Mutational review of a minibinder against a DUF2187 domain-containing protein

Target, a DUF2187 domain-containing protein: MADMKITDEIQNLVETELRKGASNSRIANLLELDYKEAVKIIDTIKENLRPDVGDKIIFSFRDEPMEGEIEKLLTNSAIVKINWRNSSKSMLDLMEEKTVVNFKDIEGFKYQVSEDEDADQEA

Starting minibinder: NRRRILQRLIEFLQAFLEEVRARGSDEDDDYLEELILLAISQAQKALDSGDEADFEYAIYLVAQVAEDRQ

The predicted pose of the binder on its target:
């Protein structure tokens, strides 16, 4: 039935929060839904989630953890400026300032805390 | 024979780069050109080093070129 409706507003909210690295529990609270119902919506939206320029992503190469910021989008991949402060230093011999990361190889998005939200809520 | 593979990949990438440049200055072509240039640079590095990690990274980049070519 249509009780799991995904409006444009819900889709935009969930995509934005996912790209900020928000947890399922946070998104469930924002949607004012039971956790189980929220997870179903989140999983549906995740299947076609595409990153955008400026997103901070987590990925790996040769089992080495890497982080970077998307500079440009291609059809199936992104040109990523590597954040060497938060990436495996062993990869400095292999990669320089930029790399290309296929969207399927993005492991996650870096958590970002908004100034206008629960800014005093720490870990 | 990784050297022979890399030489063939560089020839392919250079030919494709010329094709992309000949099509014009569309914004999407500028991004593809940047990817191709990165792949060429890494393939040449892998030729120079003979290192397996460099080779694997070059192959990864070429795969992205091939997917985006469509």
């Amino acid at each position: 039935m249509a009780d799991m409706k995904i409006t444009d507003e819900i889709q935009n909210l969930v995509e934005t929060e996912l790209r900020k690295g928000a947890s399922n529990s946070r998104i469930a609270n924002l949607l004012e839904l039971d956790y189980k119902e929220a997870v179903k919506i989140i999983d549906t939206i995740k299947e076609n989630l595409r990153p955008d320029v400026g997103d901070k992503i987590i990925f790996s190469f040769r089992d080495e953890p890497m982080e970077g910021e998307i500079e440009k989008l291609l059809t199936n991949s992104a040109i990523v400026k590597i954040n060497w402060r938060n990436s495996s230093k062993s990869m400095l011999d292999l990669m320089e300032e930029k790399t290309v990361v296929n969207f399927k190889d993005i492991e996650g998005f870096k958590y970002q805390v908004s100034e206008d939200e629960d800014a005093d809520q720490e870990a | 024979n990784r050297r022979r593979i890399l030489q063939r990949l560089i020839e392919f990438l250079q030919a494709f780069l010329e094709e992309v440049r000949a099509r014009g200055s569309d914004e999407d072509d500028d991004y593809l050109e940047e990817l191709i240039l990165l792949a060429i640079s890494q393939a040449q590095k892998a030729l120079d080093s003979g290192d397996e990690a460099d080779f694997e990274y070059a192959i990864y980049l070429v795969a992205q070129v091939a997917e985006d070519r469509q």

Every structure and binding effect described here was predicted by computation, and none was measured.

Y60F+Q64R left the binder's predicted hold on the target far looser than that of the starting design, which remained the current lead. In the binder's third helix, Y60 had rested against target F61 and hydrogen bonded to target D105 and the N102 backbone, while Q64 had touched target V100 and hydrogen bonded to N102. The variant could not be placed reliably on the target. Losing the hydroxyl, exchanging a neutral amide for a longer charged side chain, or both may have been responsible.

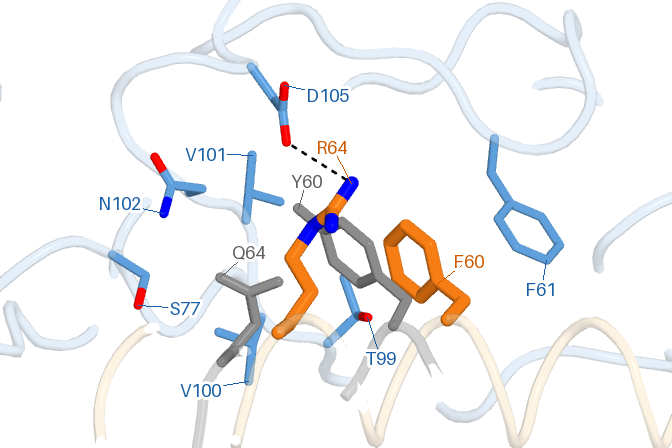
Y60F+Q64R, with old side chains in gray, new ones in orange, and target residues including F61, V100, N102 and D105 in blue. These views use one predicted model apiece and draw its polar contacts as dashes; only those that persist from model to model count as bonds in the text.

Following D54F, the binder was predicted to bind more strongly. The aspartate, in the third helix, had only grazed target D93 and L94, whereas the phenylalanine settled against L94. Covering a hydrophobic side chain while removing a negative charge near D93 plausibly explained the gain. Binder K45 also traded its hydrogen bonds to the target backbone at D93 and L94 for a salt bridge with E96. This variant became the current lead.

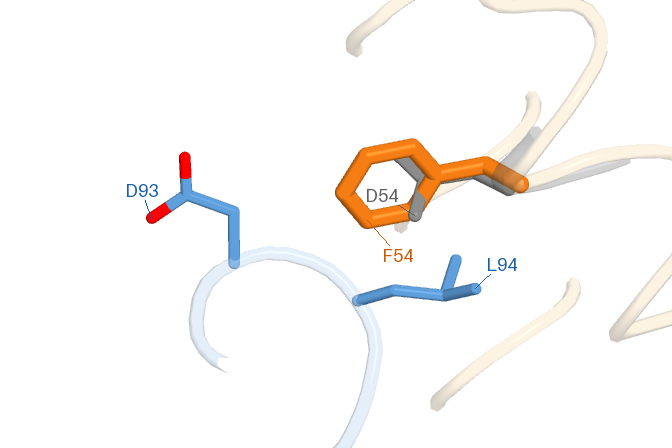
D54F beside target D93 and L94.

L38S+Q64E was likely a setback for binding and was not kept. Binder L38, in the second helix, had lightly brushed target K98, T99 and V100, and the small, polar serine made no lasting contact. Binder E64 preserved the glutamine's contacts with target V100 and N102, but nearby binder E67 shifted its hydrogen bond from target N102 to N76. Either reduced hydrophobic cover or an added charge beside E67 could have been the cost.

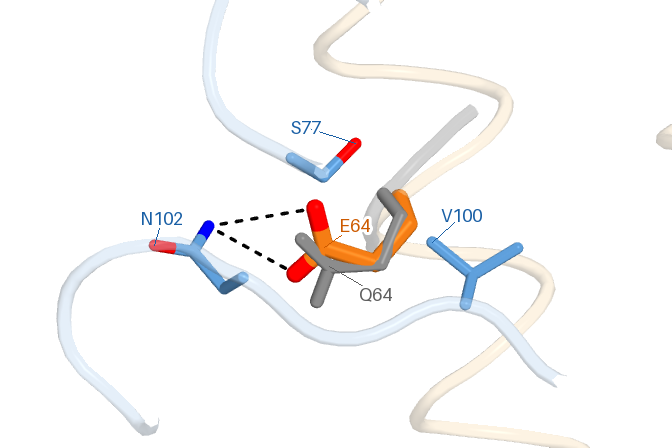
Q64E with target S77, V100 and N102.

Modelling placed Y31R+Y60R level with the current lead, which was retained. In the binder's second helix, Y31 had lain against target K72 and I79; the arginine lay along K72 and L74 and hydrogen bonded to the L73 backbone. Binder R60 still touched target F61 but lacked the tyrosine's hydrogen bonds to N102 and D105. Those bonds appeared dispensable here, although gains around binder position 31 may have masked a loss.

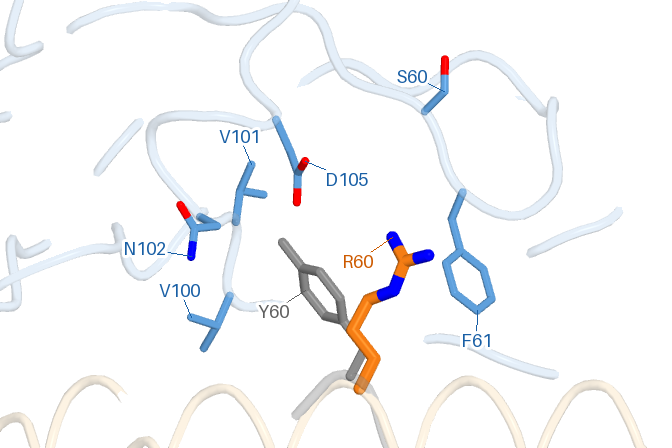
Y60R among target residues including F61, N102 and D105.

With E27H, the target was expected to be held equally tightly. Binder E27, in the second helix, had formed a salt bridge with target K72, and the histidine found no stable partner. That bridge seemed to contribute little, as is common for charge pairs that compete with water. The mutation was not carried forward.

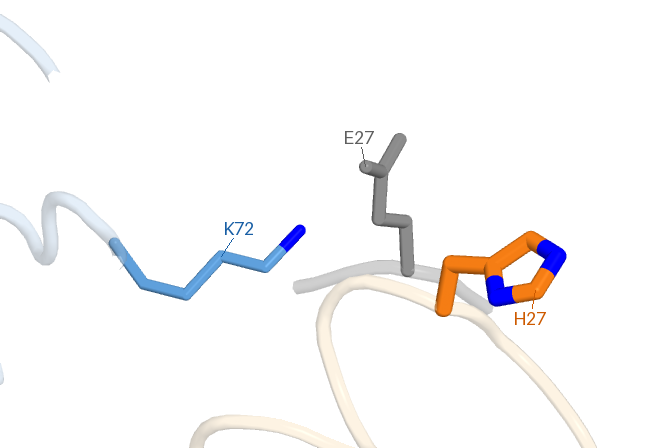
E27H and target K72.

L32W was predicted to come out even with the current lead. This second-helix leucine had only skimmed target L74, and the tryptophan made no persistent contact, so the larger hydrophobic side chain apparently had nothing to cover. The leucine stayed.

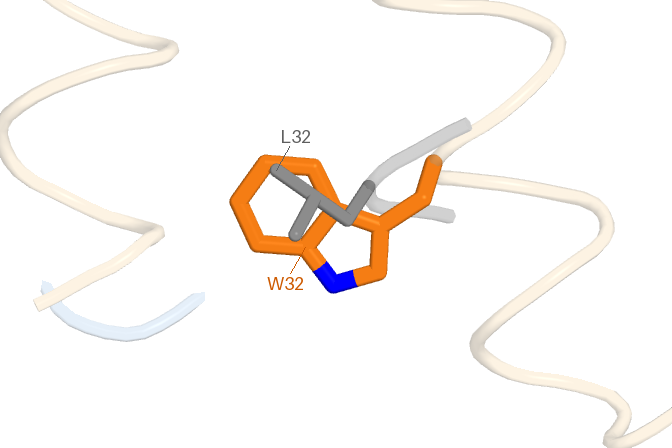
L32W, with no target residue near enough to be drawn.

L38Y+Y57W left the modelled grip on the target far looser and was dropped. Binder Y57, in the third helix, had nestled among target F61, L94 and M95 and hydrogen bonded to T99. The tryptophan kept those neighbours but bonded to the L94 backbone instead. Binder Y38 reached that same backbone and leaned on target E96. Meanwhile, binder E34 lost its salt bridge to target K98, and binder L35 and Y60 lost touch with target L74 and F61, respectively. Enlarging both side chains may have crowded the interface, though neither mutation could be blamed alone.

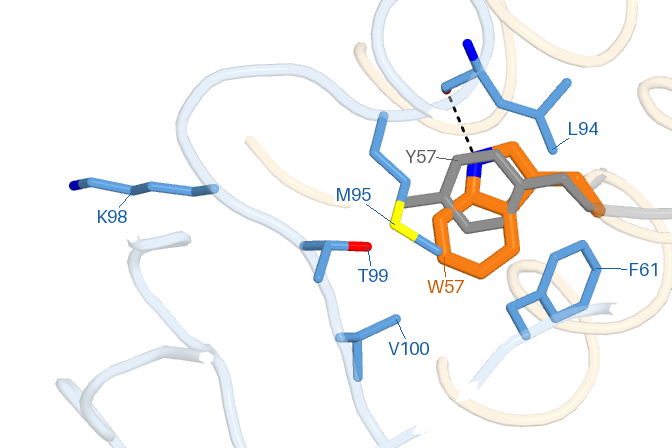
Y57W surrounded by target residues including F61, L94, M95 and T99.

After A53D+Y60D, computed binding was far weaker, and the current lead stood. In the third helix, binder A53 had touched target R62 and L94, and binder Y60 had engaged target F61, N102 and D105. No trustworthy bound arrangement emerged for the variant. Charge repulsion was a reasonable guess, since the mutations would put carboxylates near target D93 and D105, and the loss of the aromatic ring beside F61 may have added to it.

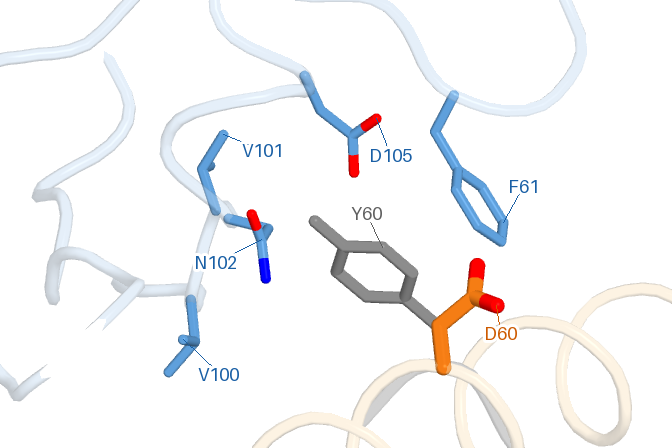
Y60D, with the variant laid onto the earlier design's pose, near target F61, V100, N102 and D105.

E52Q+Y57D was likely a large setback and was discarded. Both positions lay in the binder's third helix, where E52 had been marginally in contact with target R62, while Y57 had fitted against target F61, L94 and M95 and bonded to T99. The variant's placement was too uncertain to show new contacts. A short, charged aspartate facing that hydrophobic patch seemed the likelier cause, but it was not tried alone.

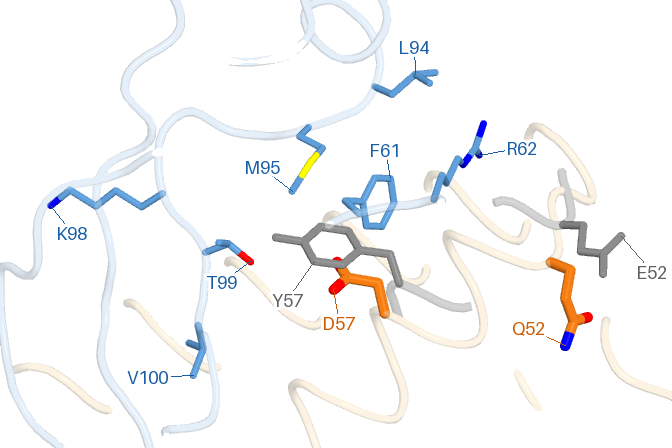
E52Q+Y57D with target residues including F61, R62, L94, M95 and T99.

The prediction for E56I put it on a par with the current lead. This third-helix glutamate had formed a salt bridge with target R62. The isoleucine leaned on target F61 instead, while binder Y60 lost its own contact with that ring. The exchanges may have cancelled out, and the mutation was not kept.

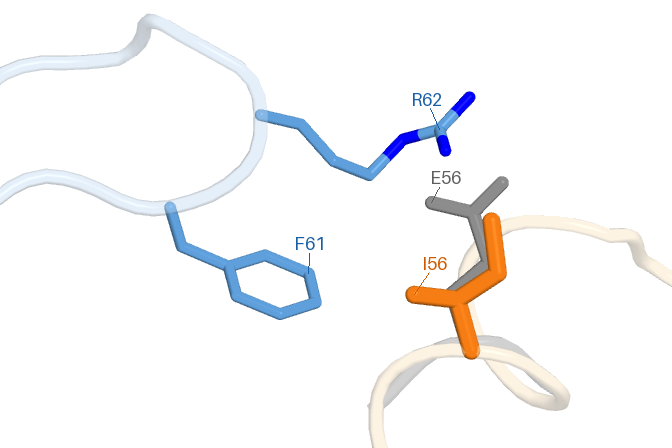
E56I next to target F61 and R62.

Adopting D28T+L38R was expected to weaken the hold on the target, so both second-helix mutations were left behind. Binder position 28 scarcely reached target K72 with either side chain. Binder R38 gained a hydrogen bond to the target K98 backbone, while binder L35 lost contact with target L74. A positive charge near K98 may have cost more than the bond returned. More broadly, every variant with a more polar residue at binder position 38 had fared worse, although always alongside another mutation.

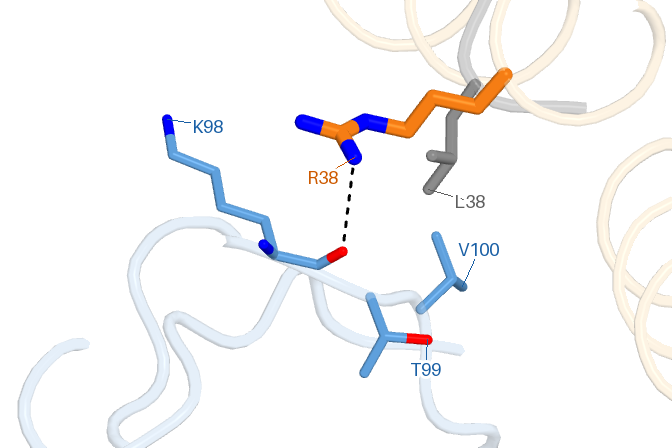
L38R alongside target K98, T99 and V100.

E56D was forecast to finish level with the current lead. The shorter aspartate preserved the salt bridge from the third helix to target R62, and other contacts were unchanged. Together with the isoleucine result, this suggested a position tolerant of changes in both length and charge. Binder E56 was retained.

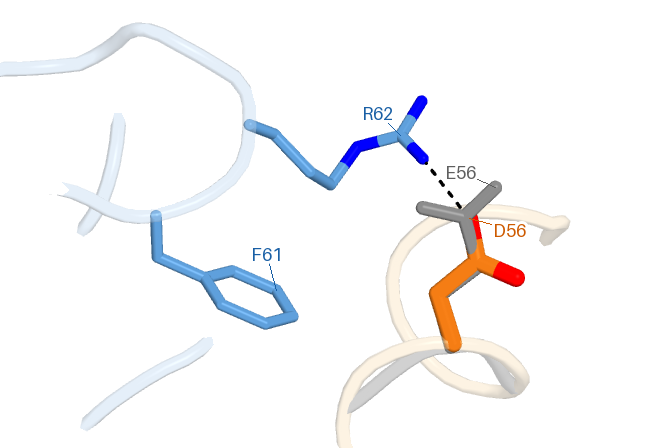
E56D next to target F61 and R62.

A53R+D68N tightened the predicted hold on the target. Early in the third helix, binder R53 kept the alanine's contact with target R62, gave up that with L94, and formed a salt bridge with D93. At the far end, binder D68 had hydrogen bonded only to target T75. The asparagine tucked against target L74 and N76 and bonded to the backbone of T75, N76 and S77, as well as the S77 side chain. An amide can donate hydrogen bonds as well as accept them, which probably suited this loop and the adjoining strand. Either mutation could have supplied the gain, and both joined D54F in the current lead.

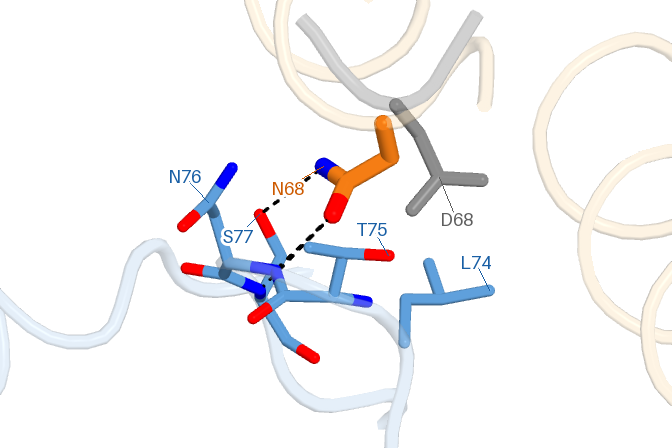
D68N with target L74, T75, N76 and S77.

Following N68I, the binder was predicted to bind more weakly. The isoleucine still touched target L74 but could not reproduce the asparagine's hydrogen bonds to T75, N76 and S77. Binder Q64 and E67 also lost their bonds to target S77 and N76, respectively. This single mutation suggested that the polar network at the end of the third helix mattered more than hydrophobic contact there, and the asparagine was kept.

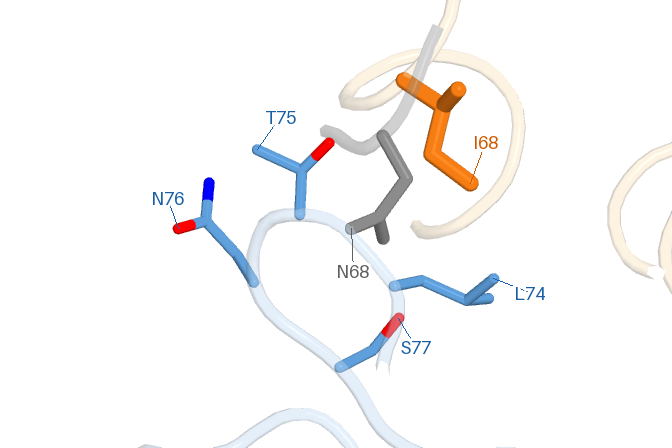
N68I with target L74, T75, N76 and S77.

E34I+R53N was likely a step backward in binding and was not adopted. Binder E34, in the second helix, had formed salt bridges with target K72 and K98, whereas the isoleucine had no consistent partner. Binder N53 stayed against target R62 and hydrogen bonded to it, but the salt bridge to D93 was gone. Lost charge pairing was a plausible cause, though the share of each site remained unknown.

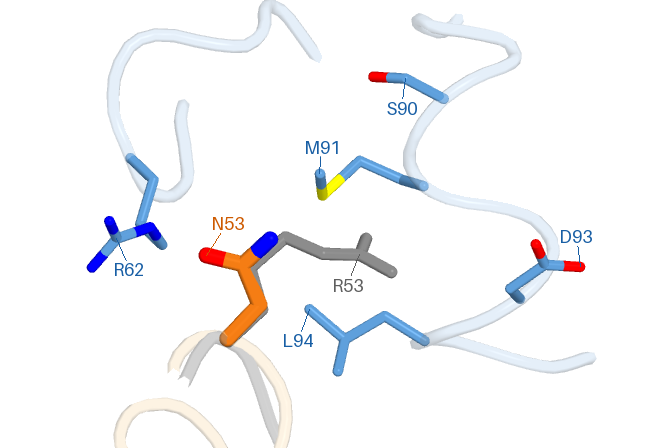
R53N among target residues including R62, D93 and L94.

Computation placed Y31A level with the current lead. The second-helix tyrosine had rested on target K72, and the alanine touched both K72 and L74, so the ring appeared unnecessary. Binder Y60 also lost its contacts with target D105 while regaining F61 and bonding to the V100 backbone, another hint that its bond to D105 was replaceable. The mutation was not carried forward.

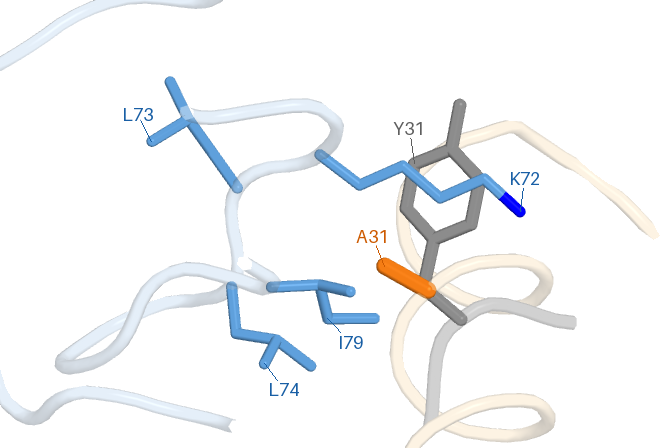
Y31A near target K72, L73, L74 and I79.

The best design overall carried A53R+D54F+D68N. It was predicted to bind far better than the starting design, and its interface was modelled with confidence.

Final minibinder: NRRRILQRLIEFLQAFLEEVRARGSDEDDDYLEELILLAISQAQKALDSGDERFFEYAIYLVAQVAENRQ

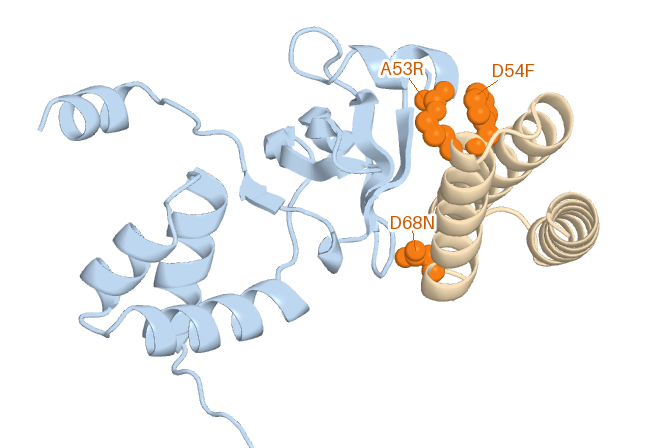
The whole final complex, with the target in pale blue, the binder in pale orange, and the side chains changed by A53R+D54F+D68N as orange spheres.

The predictions favored a binder whose third helix combined aromatic contacts with a polar far end. Binder F54 and Y57 covered the target's hydrophobic patch of F61, L94 and M95, with the tyrosine also bonding to T99; D54F was the only gain traced to a single mutation. Neutral amides at binder positions 64 and 68 supplied hydrogen bonds to target N102 and the stretch from T75 to S77. Complementary charges flanked these contacts, with binder R53 facing target D93 and binder E34 facing target K72 and K98. Binder L35 and L38 added aliphatic contact with target L74, T99 and V100.

The predictions disfavored isoleucine in place of binder N68. They also disfavored variants with aspartate at binder position 53, 57 or 60, a charge at 64, serine or arginine at 38, larger aromatics at 38 and 57 together, or neutral residues at both 34 and 53, although all of those warnings came from paired mutations. Tyrosine remained the best-supported choice at binder position 60, with arginine tolerated in one pairing. Binder positions 27, 31, 32 and 56 accepted the substitutions tried with little predicted effect on binding.